The starting design was a 120-residue nanobody that sat against a DUF2087 domain-containing protein from Eubacteriales, touching it with all three CDR loops.

Target sequence: MEGSPRMINIIKFVNARRQVIFIPSKNRVKLPVLQYLAAKTEPERDYTEREVTALLSGWLSGPDPDVARRLLIDEGLLARTIDGARYWRRPFDENWSIH

Starting nanobody: DVQLVESGGGLVQAGGSLGLSCAASGTYASAARAGWYRQAPGKQREMVATSITISITNYADSAKGRFTISRDNAKNTVYLQMNSLKPEDTAVYYCNYQLYETRRGNSEYWGQGTQVTVSS

Predicted structure:
Amino acid sequence: MEGSPRMINIIKFVNARRQVIFIPSKNRVKLPVLQYLAAKTEPERDYTEREVTALLSGWLSGPDPDVARRLLIDEGLLARTIDGARYWRRPFDENWSIH
Amino acid sequence: DVQLVESGGGLVQAGGSLGLSCAASGTYASAARAGWYRQAPGKQREMVATSITISITNYADSAKGRFTISRDNAKNTVYLQMNSLKPEDTAVYYCNYQLYETRRGNSEYWGQGTQVTVSS
């Protein structure tokens, strides 16, 4: 991942309340949208599955929060323990903007 | 306990293809890293391909352009598609998972290995 990336404008994937209304399938735009969602978690905080799913639910309007949580795990933006007891945010370079 | 089940090895002619799979039982595929390694007789085990995320992968130079690692998280499975096989690819292939036991502690798991033999 380039350390000086151009920002991807995700305005068309969020509503006026800044909730994500659509998670795109194309990787170039999907990853920035997922990074935006991941950034709503607190760094260095452990979440239960219920807690992180509830947080995501508040930032989604349409998409399934369980699916979004799984996508965040798939892209390494969240991690979880083997037993699923704890979720936490992984570091990433933000590549999104809204303007 | 996590157990890894490998499949797909065998004998193939040079230029042929094989697909390997490795399913992790008893857990989700929320891996810090998953990958494939190989060991030929008399050589050290070497990395072939690794997957850091579903989108971020790394390949040994010998595998680039011929091998593709992929993951199916719904099945807790990592795959290695091997095309344009050469006799030099003959080895025991091992899958490897690094899974999070805790935020700061990973556990490493290895499969038992599957033989790939490429005849000239």
């Amino acid at each position: 991942m380039e350390g000086s990336p151009r920002m991807i404008n995700i305005i068309k994937f969020v509503n006026a309340r800044r909730q994500v209304i659509f998670i795109p399938s194309k990787n170039r735009v999907k990853l920035p949208v997922l990074q935006y969602l991941a950034a709503k978690t607190e760094p260095e905080r452990d979440y239960t599955e219920r807690e992180v799913t509830a947080l995501l639910s508040g930032w989604l309007s349409g998409p399934d929060p369980d699916v979004a949580r799984r996508l965040l795990i798939d892209e390494g933006l969240l991690a979880r323990t083997i037993d699923g007891a704890r979720y936490w945010r992984r570091p990433f370079d933000e590549n999104w903007s809204i303007h | 306990d996590v157990q890894l089940v490998e499949s797909g090895g065998g004998l193939v002619q040079a230029g042929g293809s094989l697909g390997l799979s490795c399913a992790a039982s008893g857990t989700y595929a929320s891996a810090a890293r998953a990958g494939w390694y190989r060991q030929a007789p008399g050589k050290q085990r070497e990395m072939v391909a690794t997957s850091i995320t579903i989108s971020i992968t790394n390949y040994a130079d010998s595998a680039k352009g011929r091998f593709t690692i992929s993951r199916d998280n719904a099945k807790n499975t990592v795959y290695l598609q091997m095309n344009s096989l050469k006799p030099e690819d003959t080895a025991v292939y091992y899958c490897n998972y690094q899974l999070y036991e805790t935020r700061r502690g990973n556990s490493e798991y290895w499969g038992q290995g599957t033989q790939v033999t490429v005849s000239s």

Every structure here was predicted, and every verdict on binding was computed from those models, not measured. Residues are numbered sequentially along each chain, not by an antibody scheme.

In the binder's CDR3, Y100 lay against target A79 and W88 and formed a backbone-to-backbone hydrogen bond with target I82, around which binder L99, E101 and framework V2 gathered. Binder R103 made a salt bridge to target D46. CDR2 and framework N73 met the target's acidic D74 and E75, while S30 in CDR1 rested on target I73 and R80.

## Trial 1: I54→L and L99→N

I54 in CDR2 touched target D74 and shared a backbone hydrogen bond with it; L99 in CDR3 leaned on target I82. Substituting both was predicted to be deleterious relative to the start. The variant had no reliable pose, so its contacts could not be read. Polar asparagine was plausibly a poor partner for isoleucine, though either substitution could have been responsible.

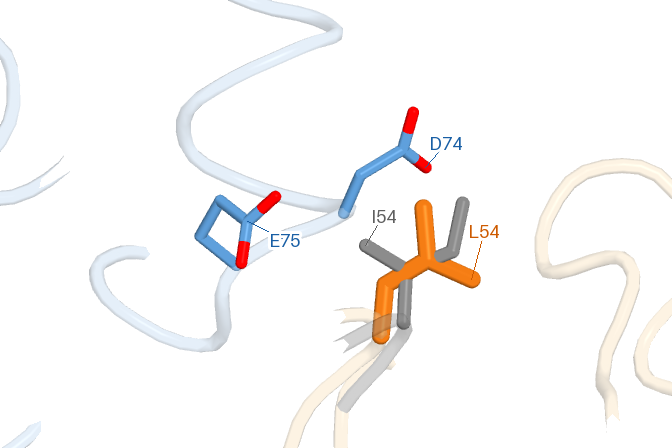
I54→L near target D74 and E75, with the old side chain gray, the new one orange and target residues blue. Dashes in these pictures mark polar contacts in a single prediction; the text follows the consensus of the predictions, so the two can differ.

## Trial 2: T53→H and R103→L

T53 in CDR2 rested on target E75. Binder R103, besides its salt bridge, touched target E44 and W88 and hydrogen-bonded to the backbone of target R45. The variant underperformed the start in silico and could not be placed with confidence. Leucine offers neither a charge nor a side-chain hydrogen bond, a likely cost beside this acidic loop.

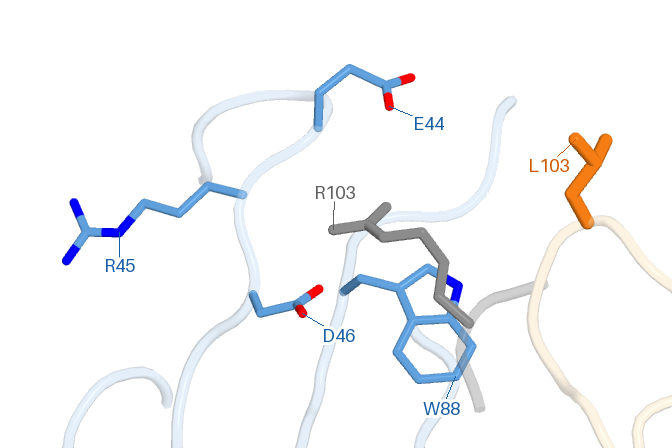
R103→L, laid onto the earlier pose, with target E44, R45, D46 and W88.

## Trial 3: Y28→N and Y100→L

Y28 in CDR1 only grazed target R80, whereas binder Y100 lay against target A79 and W88. The calculation disfavored this pair, and the start remained the running best. No dependable pose emerged. Leucine may have been unable to cover the surface that a flat aromatic ring had covered.

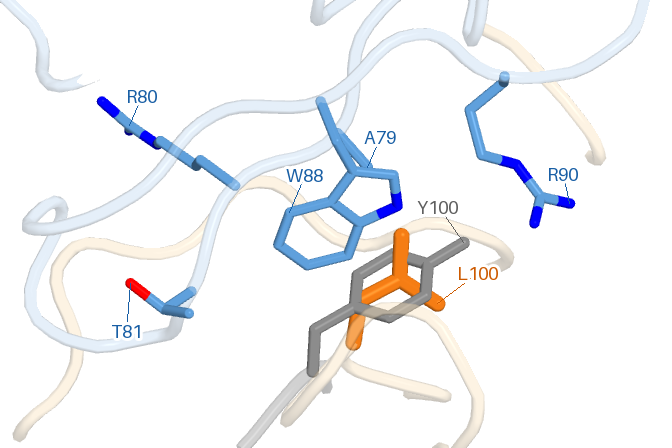
Y100→L among target A79, R80, T81, W88 and R90.

## Trial 4: Y28→I, A29→F, E101→L and S107→G

Binder Y28 brushed target R80 and binder E101 lay on target I82; A29 in CDR1 and S107 in CDR3 had no steady partners. The result was a poorer predicted binder than the start. Its placement was uncertain, leaving no contacts to explain which substitution mattered.

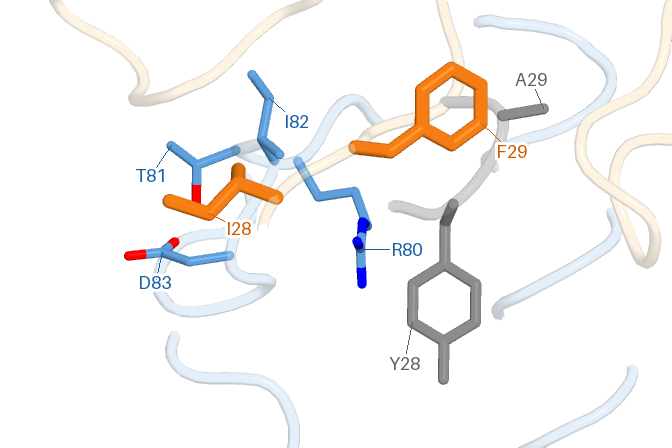
A29→F and Y28→I, superimposed on the earlier pose, near target R80, T81, I82 and D83.

## Trial 5: A34→V and E101→V

A34 in CDR1 made no lasting contact, while E101 in CDR3 held a charged side chain against the target's hydrophobic I82. The two valines were predicted to be beneficial, and this variant became the running best.

Binder V34 still had no steady partner, and V101 only skimmed target T81 and I82, so the contacts did not explain the gain. Removing a charge beside a nonpolar patch may have helped, as might better packing within the nanobody.

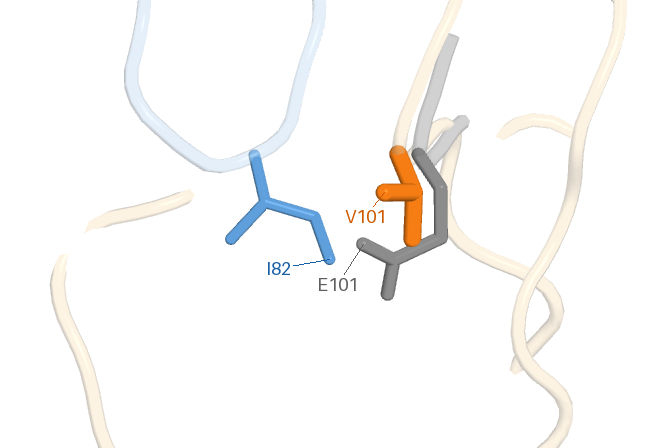
E101→V beside target I82.

## Trial 6: S55→R and T102→Y

S55 in CDR2 hydrogen-bonded to target E75, and T102 in CDR3 lightly touched target T81 and W88. Compared with the running best, these substitutions were strongly disfavored by the calculation, which found no convincing pose. Arginine might seem a natural match for glutamate, but both new side chains were much larger than the old, and crowding could have outweighed any attraction.

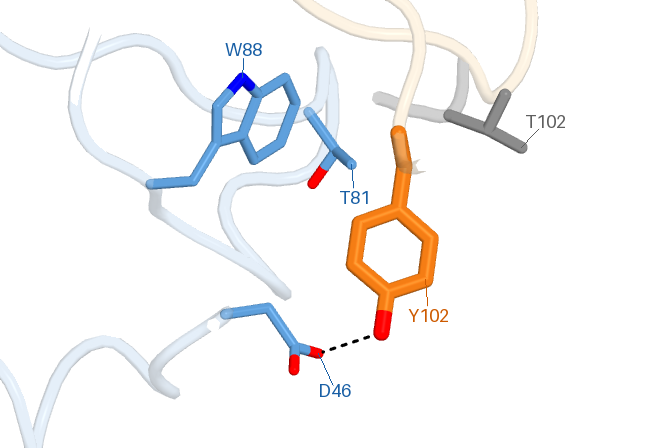
T102→Y with target D46, T81 and W88.

## Trial 7: I52→G, S55→G, Y100→P and V101→A

In CDR2, I52 had no regular contact and S55 bonded to target E75. In CDR3, Y100 paired its backbone with target I82, which V101 grazed. The combination was a far poorer predicted binder, with no trustworthy pose. Proline lacks both an aromatic ring and a backbone NH, so it may have disrupted that pairing, while two glycines could have loosened CDR2.

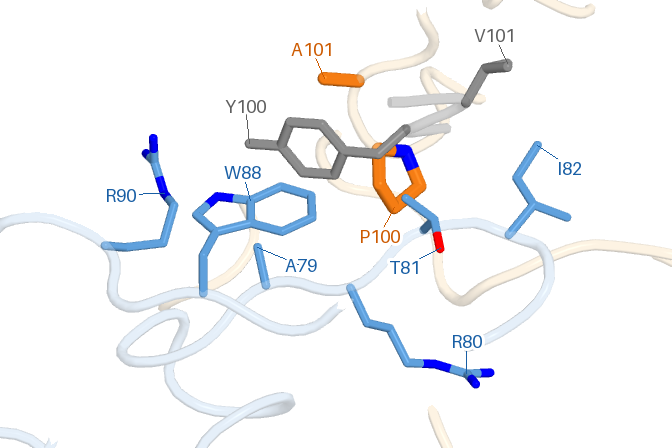
Y100→P and V101→A, laid onto the earlier pose, near target A79, T81, I82 and W88.

## Trial 8: Y28→T and I52→F

In the running best, binder Y28 rested against target R80, while binder I52 had no consistent partner. This variant underperformed by a wide margin in silico, and its position on the target was unresolved. Threonine may have been too short to replace tyrosine against the arginine, although added bulk in CDR2 could also have hurt.

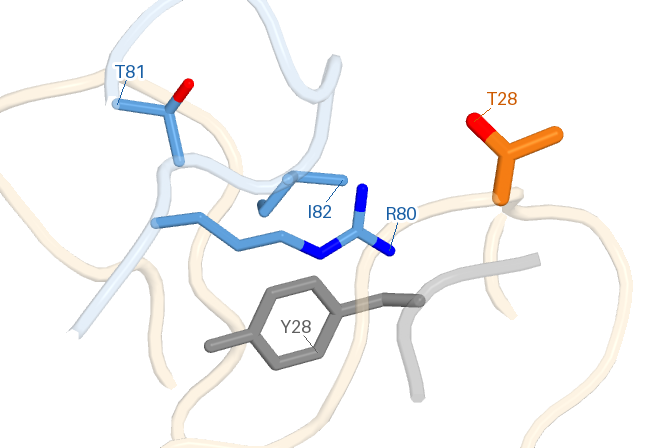
Y28→T, overlaid on the earlier pose, with target R80, T81 and I82.

## Trial 9: Y28→L, A29→I, T53→I and Y100→F

Binder Y28 lay on target R80, which binder A29 just reached. Binder T53 met target E75, and binder Y100 covered target A79 and W88. Together the substitutions were predicted to be strongly deleterious. Without a reliable pose the cause stayed open, but removing three hydroxyl groups may have left the loops too greasy for a surface rich in charges.

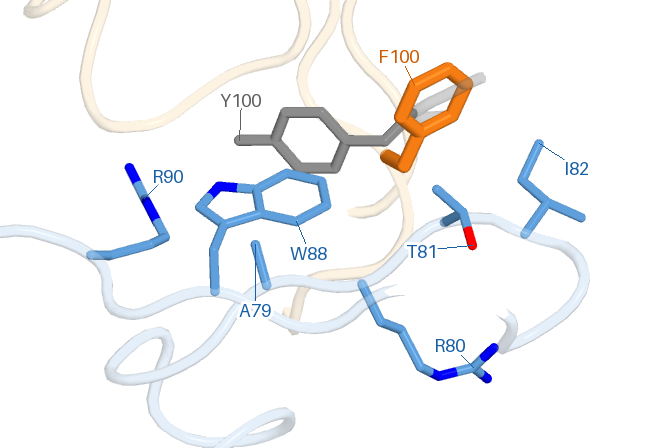
Y100→F near target A79, I82, W88 and R90.

## Trial 10: Y100→Q and R103→K

Both of these CDR3 residues touched target W88; Y100 also met target A79, and R103 paired with target D46. The calculation heavily disfavored the variant and could not settle on a pose. Lysine kept the charge but lacked arginine's flat, hydrogen-bonding guanidinium group, and glutamine gave up the ring, so packing on the tryptophan may have suffered twice.

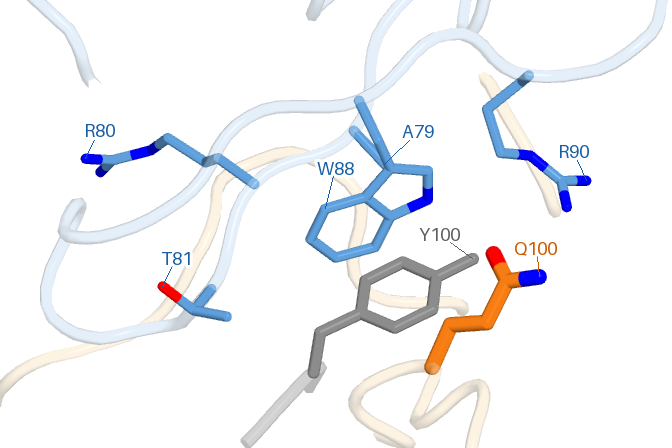
Y100→Q, placed on the earlier pose, among target A79, R80, T81, W88 and R90.

## Trial 11: Y100→F and T102→H

Binder Y100 sat on target A79 and W88, with binder T102 at the edge of target T81 and W88. This pair gave a much poorer predicted binder, leaving the trial 5 design as the running best. No contacts could be assigned with confidence. The missing hydroxyl, the larger residue at 102, or both could have been at fault.

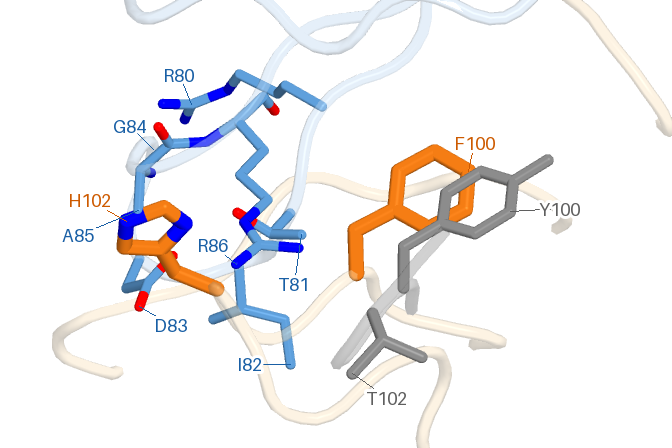
Y100→F and T102→H, laid onto the earlier pose, beside the target stretch from R80 to R86.

## Trial 12: I54→V, I56→E, T102→S and G105→S

Binder I54 leaned on target D74, and binder T102 brushed target T81 and W88. Neither I56 in CDR2 nor G105 in CDR3 had a steady contact. The variant outperformed the running best in silico, and all four substitutions were carried forward.

Binder V54, E56 and S105 made no persistent contacts, S102 kept threonine's light touch, and Y100 gained packing on target T81. A smaller residue at 102 may have let CDR3 settle, though its effect was not isolated. The contact from position 54 appeared dispensable.

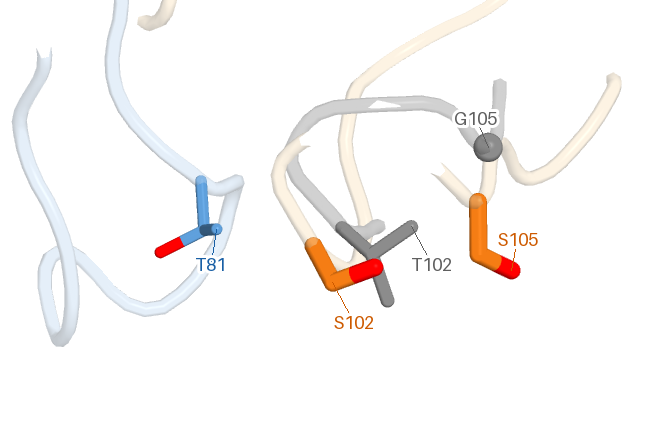
T102→S and G105→S with target T81.

## Trial 13: A31→I and L99→V

A31 in CDR1 had no stable partner, and L99 in CDR3 pressed on target I82. The calculation disfavored these substitutions relative to the new running best.

Binder I31 found no steady contact, while V99 still met target I82. Binder A29 and S30 gained packing on target I82 and R80, respectively, but binder Y100 lost its packing on target T81. Extra CDR1 contacts apparently did not make up for a less snug CDR3.

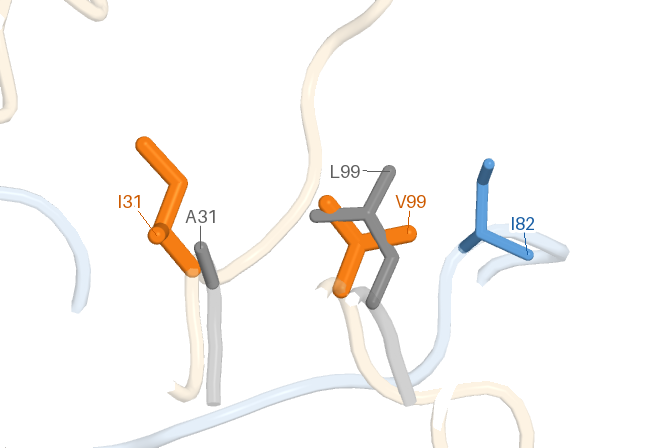
L99→V and A31→I with target I82.

## Trial 14: L99→M and Y100→F

Binder L99 touched target I82, and binder Y100 spanned target A79, T81 and W88. This conservative pair was predicted to be deleterious.

Binder M99 kept its partner, and F100 retained the backbone bond and most of the packing, losing that on target T81. Framework N73 gained a hydrogen bond to target D74. Flexible methionine or the missing hydroxyl may have weakened the fit, although no hydrogen bond had been seen for that hydroxyl.

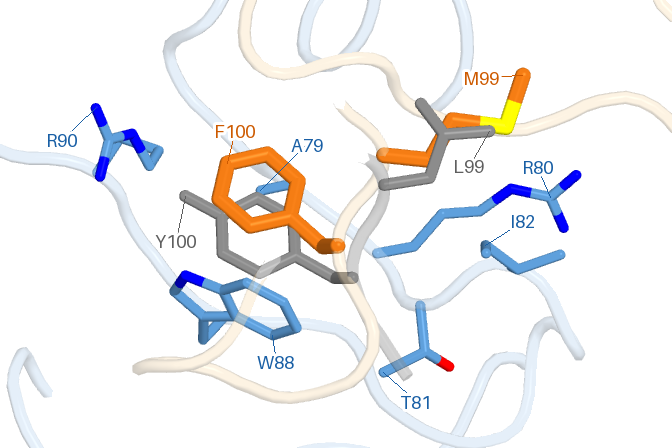
Y100→F and L99→M near target A79, T81, I82 and W88.

## Trial 15: Y28→F and Y100→S

Binder Y28 now made only glancing contact with target I73 and R80, while binder Y100 covered target A79, T81 and W88. The variant greatly underperformed in silico and had no credible pose. Serine was probably too small to stand in for the ring at 100, and losing the hydroxyl at 28 may have added to the cost.

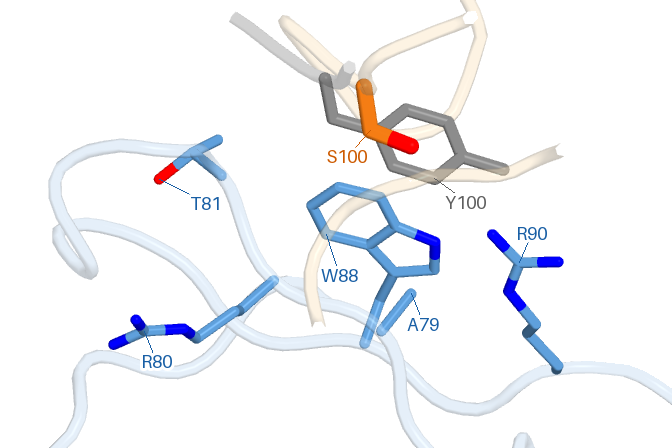
Y100→S among target A79, R80, T81, W88 and R90.

## Trial 16: S30→M, Y100→W, V101→P and Y109→F

S30 in CDR1 skimmed target I73, L78, A79 and R80. In CDR3, Y100 lay on target A79, T81 and W88, V101 grazed target T81 and I82, and Y109 rested on that same isoleucine. The set was strongly disfavored by the calculation, with no clear placement. Larger residues at 30 and 100 may have crowded the interface, and proline could have distorted the neighboring backbone pairing.

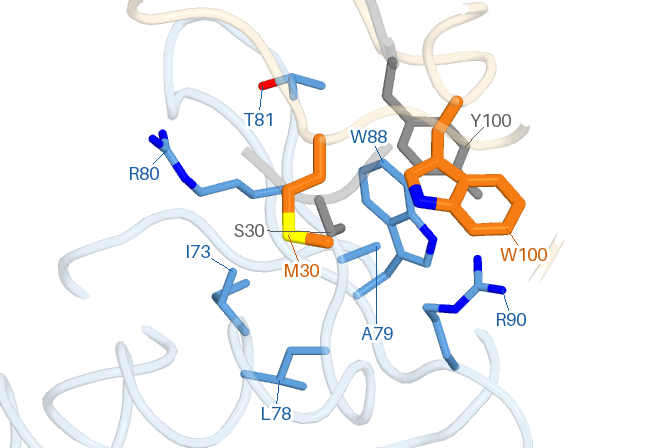
Y100→W and S30→M, superimposed on the earlier pose, near target I73, L78, A79, R80 and W88.

## Trial 17: A29→L and S102→A

A29 in CDR1 had no steady contact, and S102 in CDR3 lightly met target T81 and W88. The pair made a better predicted binder and was kept.

Binder L29 just reached target I73, and A102 retained serine's light contacts. The larger change was at binder Y28, which gained hydrogen bonds to the backbone of target R69 and R70. Binder S30 also settled on target R80, while binder Y100 lost its packing on target T81, suggesting that contact was not essential. Leucine may have repositioned CDR1, but neither substitution was tested alone.

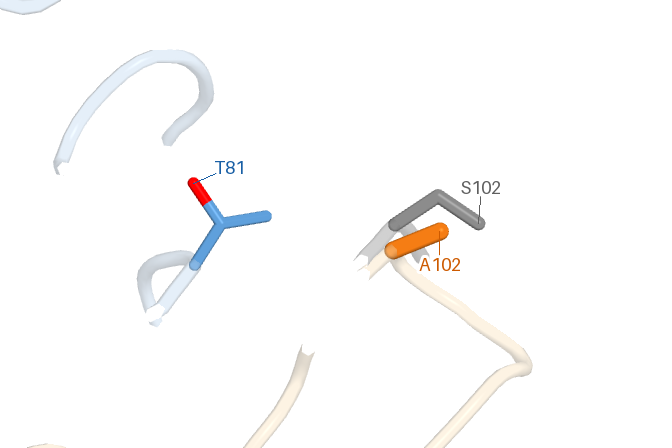
S102→A beside target T81.

## The final design

The trial 17 design was the best overall and a far better predicted binder than the start. It carried A29→L, A34→V, I54→V, I56→E, E101→V, T102→A (by way of serine) and G105→S.

Final nanobody: DVQLVESGGGLVQAGGSLGLSCAASGTYLSAARVGWYRQAPGKQREMVATSITVSETNYADSAKGRFTISRDNAKNTVYLQMNSLKPEDTAVYYCNYQLYVARRSNSEYWGQGTQVTVSS

Its interface was predicted with confidence. The main contacts all came from residues present at the start, which suggested that the substitutions helped indirectly, by changing how those residues met the target.

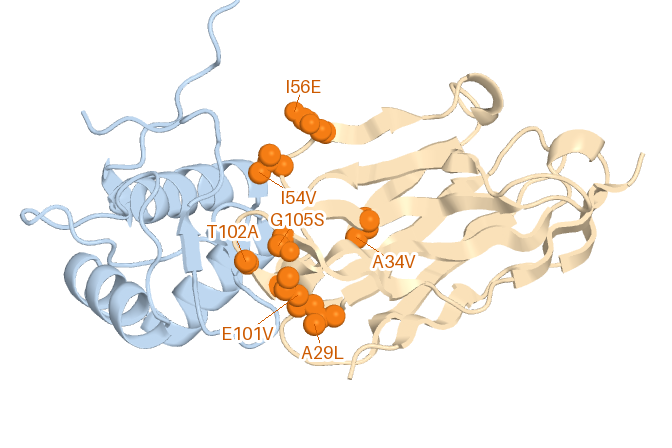
The whole final complex, with the target pale blue, the binder pale orange and side chains that differ from the start as orange spheres.

## What this target wants

In CDR3, the predictions favored tyrosine at 100, with its ring on target A79 and W88 and its backbone bonded to target I82. Binder L99 and Y109 supplied hydrophobic surface against that isoleucine. Arginine at 103 suited the acidic loop, pairing with target D46, bonding to the backbone of target R45 and lying on target W88.

In CDR1, they favored tyrosine at 28, able both to bond to the target helix at R69 and R70 and to lie against target I73 and R80. A small polar serine at binder position 30 bonded to the backbone of target R80, and framework N73 did likewise at target D74. Around these anchors, the favored designs carried valine at 101 and a small serine or alanine at 102.

Because substitutions always came in groups, the cautions for individual binder positions remain inferences. The predictions argued against replacing Y28, L99, Y100 or R103, even with close relatives, against bulky rings at 102, and against proline at 100 or 101, where CDR3 met the target's backbone.